# Side-chain edits in a minibinder against a Streptomyces RelE/ParE family toxin

The target was a Streptomyces RelE/ParE family toxin from a type II toxin-antitoxin system, with the sequence: MTEEEPWAVRLSPQAAKTLAELPGPARETVRDVLDIAVRSPWGWPQWNAGDPEGQDVRAASVGQLSVVYVVNRLTRRLSVLGIVWLG

The starting design was a minibinder of 91 residues: NGVVSEEYRKALEEVIKEKRKEGRVSPLLGRILYYLVMLGGSNAFAADTIEILSQPGVTNKEVLKYLAEKHPDIIDAEFAEDLLETAEANQ

Co-folded model of the target and the binder:
Amino acid sequence: MTEEEPWAVRLSPQAAKTLAELPGPARETVRDVLDIAVRSPWGWPQWNAGDPEGQDVRAASVGQLSVVYVVNRLTRRLSVLGIVWLG
Amino acid sequence: NGVVSEEYRKALEEVIKEKRKEGRVSPLLGRILYYLVMLGGSNAFAADTIEILSQPGVTNKEVLKYLAEKHPDIIDAEFAEDLLETAEANQ
């Protein structure tokens, strides 16, 4: 049991809807990439590398799945803006 | 869920740039709103975002409250509070 406050995940309404509509394997992949993200919030690449104002906006991508989230450093929260599934 | 028109995309970028200079809306919130528009692909959401950001002196809270009232399927009240906390922490 750690004494550090864990990173928490919050989904936007549209991300939650997308997640519920994904096939089971894609949903499991979302869980897997977010499990990595909560242990290393800046470990996934910046979603737009050319955006100087978006360094806390990250994209966790595996195959045709991308989970776009923003990191809140003070509250230790990842706010998922959207989930993209291309098939 | 569609593609936001190029006209709305350009207008949104311009108003976010101007709000950055004003200093009452955090740069991070501007980027979050831009990405939410692009991820959701709604011209209506884009237009409303442009409208509220065009208001002189508008704050992070006022922007998020307006959008949550108009587009709860994109930003509900709980997510708006989360984004407000994120924007204020970055400011």

The site lay across the target's strands, where Val57, Val68, Val70 and Leu81 formed a hydrophobic surface. Around it the target presented the stretch from Arg10 to Gln14, a loop bearing Trp47 and the acidic Asp51 and Glu53, and an edge running from Asn72 to Arg77. The binder approached mainly through its second and fifth helices.

All structures and changes in binding were predicted by computation, and none was checked by measurement. Each round was compared with the working design, meaning the best variant up to that point.

## Round 1: tyrosine in place of Ile32, valine in place of Leu39, tryptophan in place of Leu83

Should these edits be made, the prediction ran, recognition of the target would continue essentially unaltered. Binder Tyr32 kept target Val70 but lost Leu81, which the bulkier binder Trp83 now covered. Val39 retained the leucine's partners and added target Gly82. Elsewhere, hydrogen bonds to target Gln14 appeared while packing against Glu53 disappeared. Gains and losses may have cancelled, and the edits were not kept.

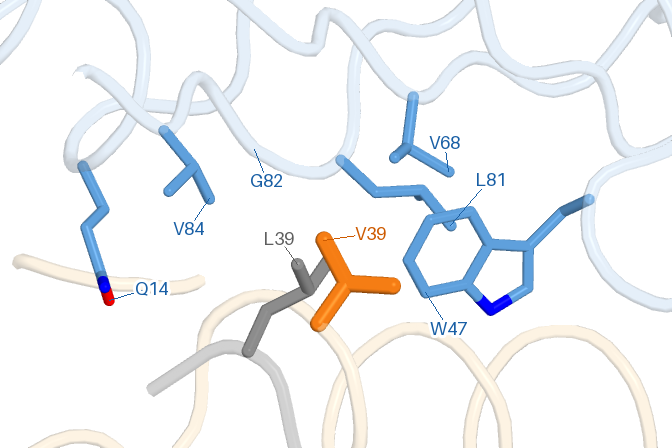
Valine in place of binder Leu39, with the old side chain gray, the new one orange, and target residues including Trp47, Val68 and Leu81 blue. The close-ups each come from a single predicted structure, whose polar contacts are dashed; the description keeps to bonds found in a majority of the models.

## Round 2: threonine in place of Ile74, tryptophan in place of Glu78, threonine in place of Phe79

This combination was expected to weaken the complex severely and was discarded. Binder Phe79 had nestled among target Arg10 to Pro13, Ser79 and Leu81, whereas binder Ile74 and Glu78 had only grazed the site. The variant could not be placed reliably on the target. Removal of the aromatic ring was a plausible cause, although this round did not isolate it.

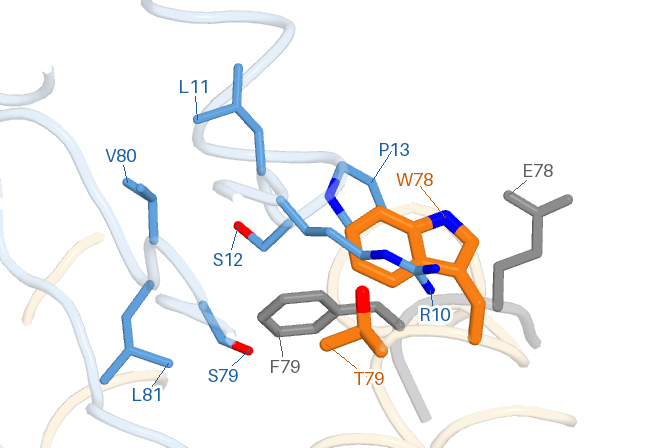
Threonine in place of binder Phe79 and tryptophan in place of Glu78, beside target Arg10, Pro13 and Leu81.

## Round 3: valine in place of Ala89

The predicted outcome for Val89 was no appreciable change in affinity. Both side chains rested against target Leu74, so the extra methyl groups found no new partner, and the salt bridge from binder Glu85 to target Arg77 was lost. Alanine stayed.

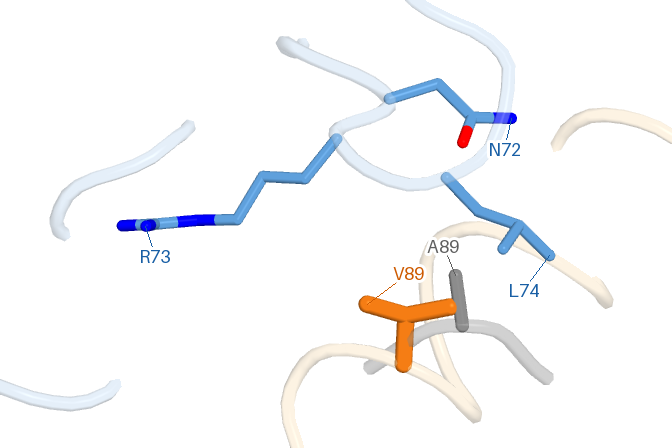
Valine in place of binder Ala89, near target Asn72, Arg73 and Leu74.

## Round 4: arginine in place of Leu28, asparagine in place of Asp73, threonine in place of Phe79

In sum, these edits were a predicted setback and were dropped. Binder Arg28 exchanged hydrophobic contact with target Val70 for a salt bridge to Asp56, and binder Asn73 formed a backbone hydrogen bond with target Gln14. The small, polar Thr79 only skimmed target Ser12 and Pro13. The new polar links apparently failed to repay the lost packing.

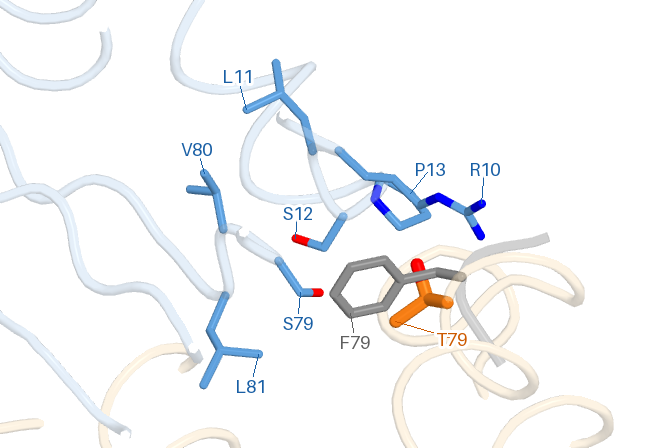
Threonine in place of binder Phe79, with target Arg10 to Pro13 and Ser79 to Leu81.

## Round 5: serine in place of Arg31

Built from the working design, the Ser31 variant was predicted to be by far the stronger binder. Arginine, on the second helix, had lain against target Asp51 and Glu53, forming a salt bridge with the former. Serine hydrogen-bonded to Asp51 instead. Binder Arg20 also lost its salt bridge to target Glu53, and binder Leu39 its contact with target Trp47.

Although a positive charge would seem to suit an acidic loop, a short hydroxyl side chain may have engaged it with less crowding and less loss of flexibility. Ser31 was carried forward.

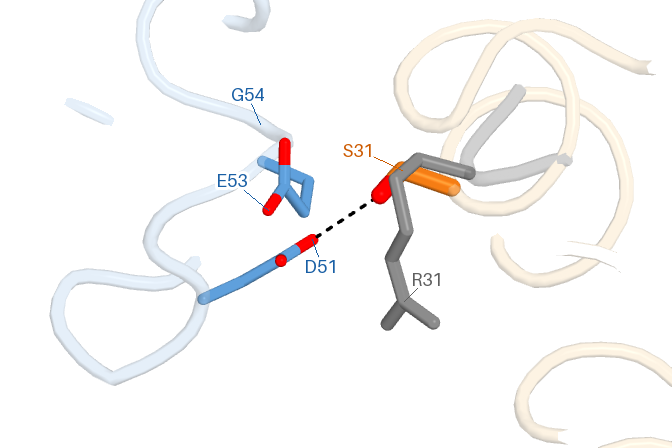
Serine in place of binder Arg31, beside target Asp51, Glu53 and Gly54.

## Round 6: isoleucine in place of Phe79

With Ile79, the binder was expected to hold the target much less avidly. Isoleucine still met target Arg10, Leu11 and Ser12 but no longer Pro13, Ser79 or Leu81, and binder Leu28 and Thr86 both came away from target Val70. Hydrophobicity alone thus seemed insufficient, and the broad ring was probably needed to span the two target segments. Phenylalanine was retained.

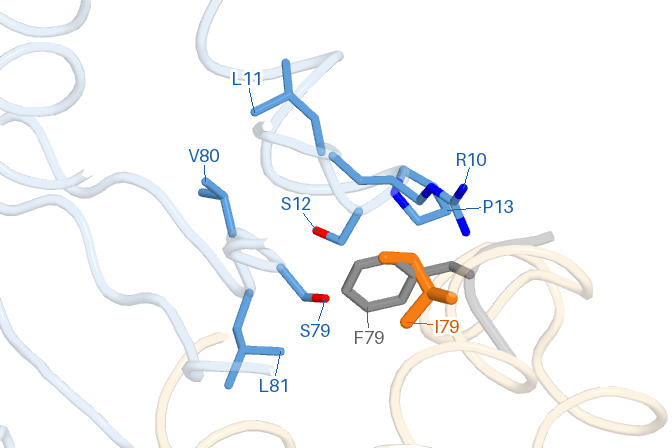
Isoleucine in place of binder Phe79, among target Arg10 to Pro13, Ser79 and Leu81.

## Round 7: glutamine in place of Arg20, methionine in place of Leu39, glutamine in place of Thr86

Were these edits made, recognition was predicted to deteriorate. Binder Gln20 largely withdrew from target Glu53, and Met39 traded target Val68 and Leu81 for Trp47. Gln86 stayed against target Val70 and Asn72 but lacked the threonine's hydrogen bond to the latter. Any of these losses could have contributed, and none of the edits was adopted.

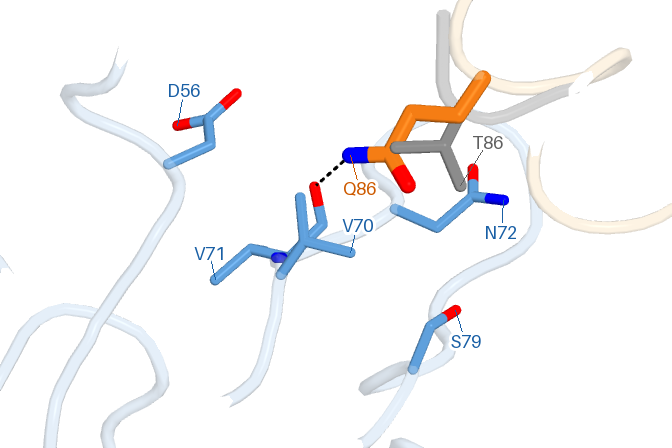
Glutamine in place of binder Thr86, near target Val70 and Asn72.

## Round 8: tyrosine in place of Leu39

Tyr39 was expected to leave the complex about as strong as before. The larger side chain left target Val68 and Leu81 and settled against Val84, perhaps replacing one hydrophobic contact with another of similar worth. The working design kept leucine.

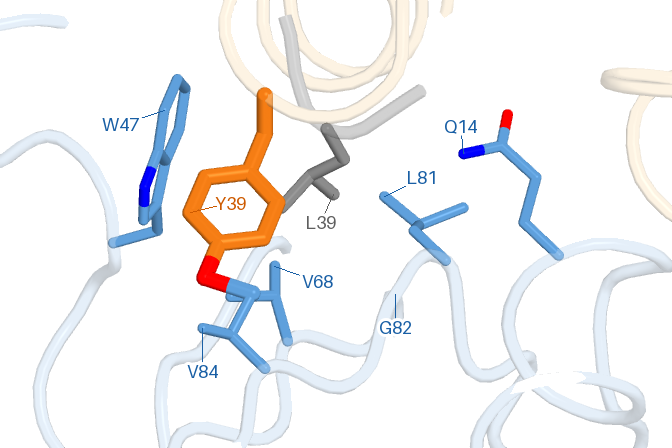
Tyrosine in place of binder Leu39, with target Val68, Leu81 and Val84.

## Round 9: alanine in place of Ser31

For Ala31, the predicted outcome was a loss of affinity. Lacking a hydroxyl, it could not hydrogen-bond to target Asp51 and merely brushed the acidic loop. This suggested that serine offered a useful polar bond as well as small size, and serine remained.

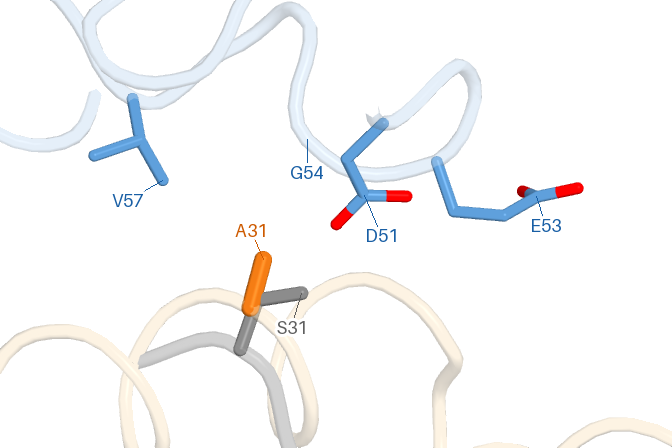
Alanine in place of binder Ser31, near target Asp51, Glu53, Gly54 and Val57.

## Round 10: serine in place of Gly40

Ser40 amounted to a predicted improvement and entered the working design. Like glycine, it made only marginal contact with target Gln14, so its own contacts did not explain the gain. However, binder Asp73 acquired a backbone hydrogen bond with target Gln14, and binder Phe79 reached target Val80. Replacing a flexible glycine may have steadied the second helix and seated the binder more closely.

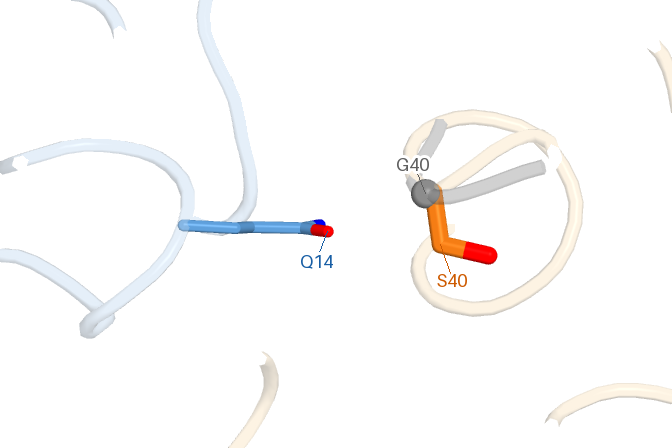
Serine in place of binder Gly40, near target Gln14.

## Round 11: threonine in place of Ser31, lysine in place of Ile74, valine in place of Phe79

This variant of the working design was computed to be much the weaker binder and was set aside. Despite its hydroxyl, binder Thr31 made no hydrogen bond to target Asp51. Lys74 gave up the isoleucine's packing against target Gln14, and Val79 kept only target Ser12 of the ring's partners. The result agreed with the earlier sensitivity of binder position 79, though all three edits may have mattered.

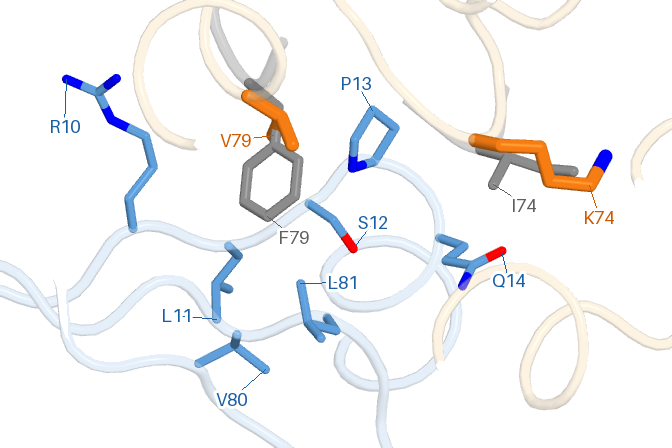
Valine in place of binder Phe79 and lysine in place of Ile74, with target Arg10 to Gln14 and Leu81.

## Round 12: methionine in place of Leu39

With Met39 alone, the models indicated, the binder might well bind less avidly, and leucine stayed. Methionine moved from target Val68 and Leu81 to Val84, but tyrosine had done so without penalty. Here binder Tyr35 also lost its hydrogen bonds to target Asn48 and Asp51, while binder Arg20, Leu28 and Tyr34 gained contacts. The flexible side chain may have shifted the helix unfavorably, but the contacts gave no clear explanation.

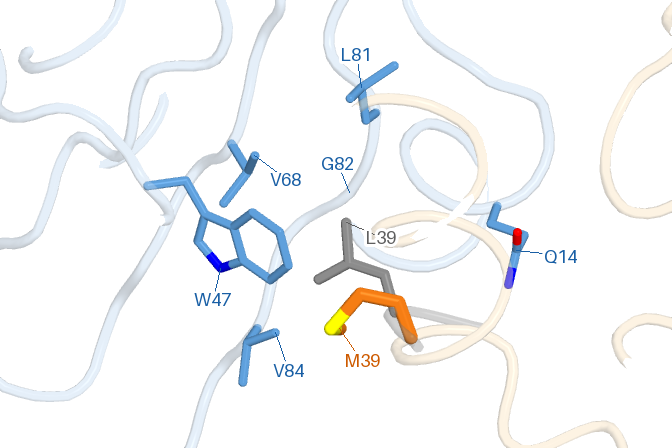
Methionine in place of binder Leu39, among target Trp47, Val68, Leu81 and Val84.

## Round 13: methionine in place of Asp76

Should Met76 be introduced, recognition was predicted to deteriorate sharply. The aspartate, in a binder loop before the fifth helix, had leaned on target Pro13. The variant yielded no dependable binding arrangement, leaving its contacts unknown. Aspartate often stabilizes turns and helix starts, so it may have helped position nearby binder Phe79. The edit was rejected.

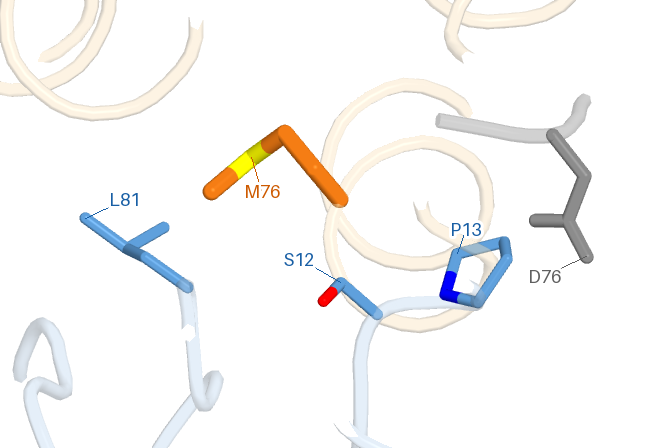
Methionine in place of binder Asp76, overlaid on the earlier design's pose beside target Ser12, Pro13 and Leu81.

## Round 14: aspartate in place of Glu78

Asp78 was expected to leave the strength of the complex essentially unchanged. By this stage the glutamate formed a salt bridge with target Arg10, which the shorter aspartate scarcely reached. That ion pair apparently contributed little, as is common where water competes for the charges. Glutamate was kept.

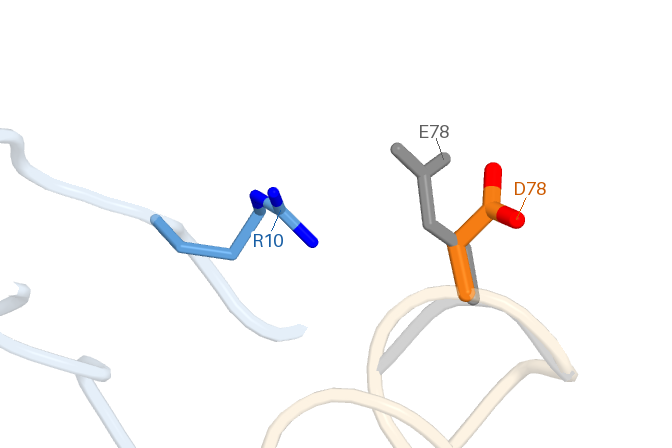
Aspartate in place of binder Glu78, beside target Arg10.

## Round 15: lysine in place of Glu7, alanine in place of Tyr35, isoleucine in place of Glu85

The predicted outcome of this set was a gain of affinity, and all three edits were carried forward. Binder position 7 had no lasting target contact before or after. Ala35 still touched target Trp47 but surrendered the tyrosine's packing against Asn48 and Val57 and its hydrogen bonds to Asn48 and Asp51. Ile85 replaced a salt bridge to target Arg77 with packing against target Leu74 and Thr75.

Meanwhile, binder Arg20 formed a salt bridge with target Asp51, binder Ser31 hydrogen-bonded to the backbone of target Gly54, and binder Tyr34 met target Trp47. The smaller residue 35 may have let the second helix approach the loop, while isoleucine may have suited the nonpolar part of the target's edge. No edit could be credited individually.

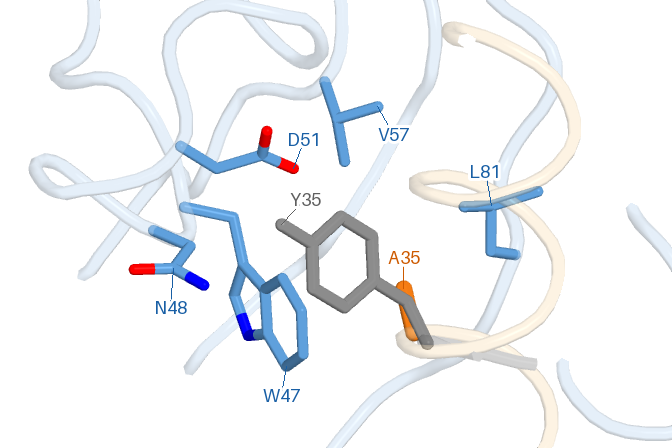
Alanine in place of binder Tyr35, with target Trp47, Asn48, Asp51 and Val57.

## Round 16: asparagine in place of Pro27

Overall, Asn27 was a neutral change in predicted binding and was not retained. It preserved the proline's packing against target Glu53 and added a hydrogen bond, whose benefit may have been offset by the cost of displacing water from both groups.

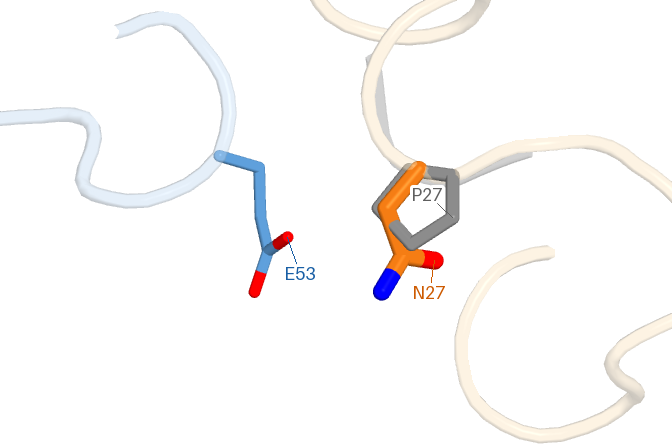
Asparagine in place of binder Pro27, beside target Glu53.

## Round 17: glutamate in place of Lys65

The Glu65 variant was modelled as neither stronger nor weaker than the working design, which stood. Neither residue at this fourth-helix position engaged the target consistently, which probably explained why reversing the charge mattered so little.

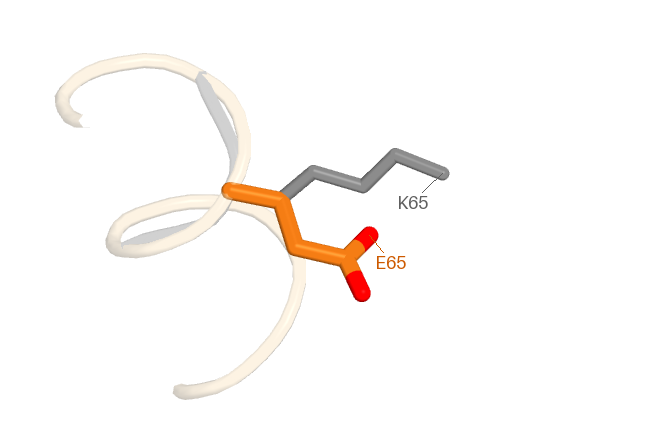
Glutamate in place of binder Lys65, with no target residue near enough to be drawn.

## The final design and what the target favored

The best design overall was that of round 15: NGVVSEKYRKALEEVIKEKRKEGRVSPLLGSILYALVMLSGSNAFAADTIEILSQPGVTNKEVLKYLAEKHPDIIDAEFAEDLLITAEANQ

It carried lysine in place of Glu7, serine in place of Arg31, alanine in place of Tyr35, serine in place of Gly40 and isoleucine in place of Glu85. Its interface was modelled with confidence, and its predicted binding was far better than that of the start.

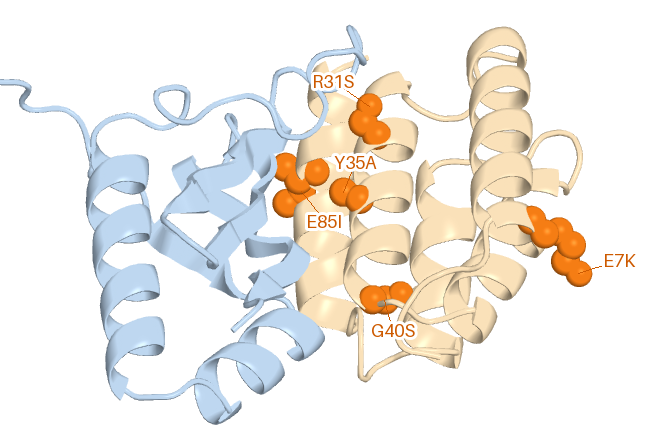
The whole final complex, with the target pale blue, the binder pale orange and side chains differing from the start as orange spheres.

The predictions favored phenylalanine at binder position 79, bridging target Arg10 to Pro13 and Ser79 to Leu81, with aspartate nearby at binder position 76. At the target's acidic loop they favored serine at binder position 31, small yet able to hydrogen-bond to Asp51. Between these regions, binder Ile32, Leu36 and Leu39 covered the hydrophobic surface around target Leu81, although position 39 also tolerated tyrosine. Serine was preferred to glycine at binder position 40, while Lys7, Ala35 and Ile85 were supported only as a group.

The predictions disfavored smaller, branched side chains at binder position 79, methionine at 39 or 76, and arginine or alanine at 31. Edits at binder positions 27, 65, 78 and 89 made little difference. On this target, close packing and a well-placed short hydrogen-bond donor appeared to count for more than additional salt bridges.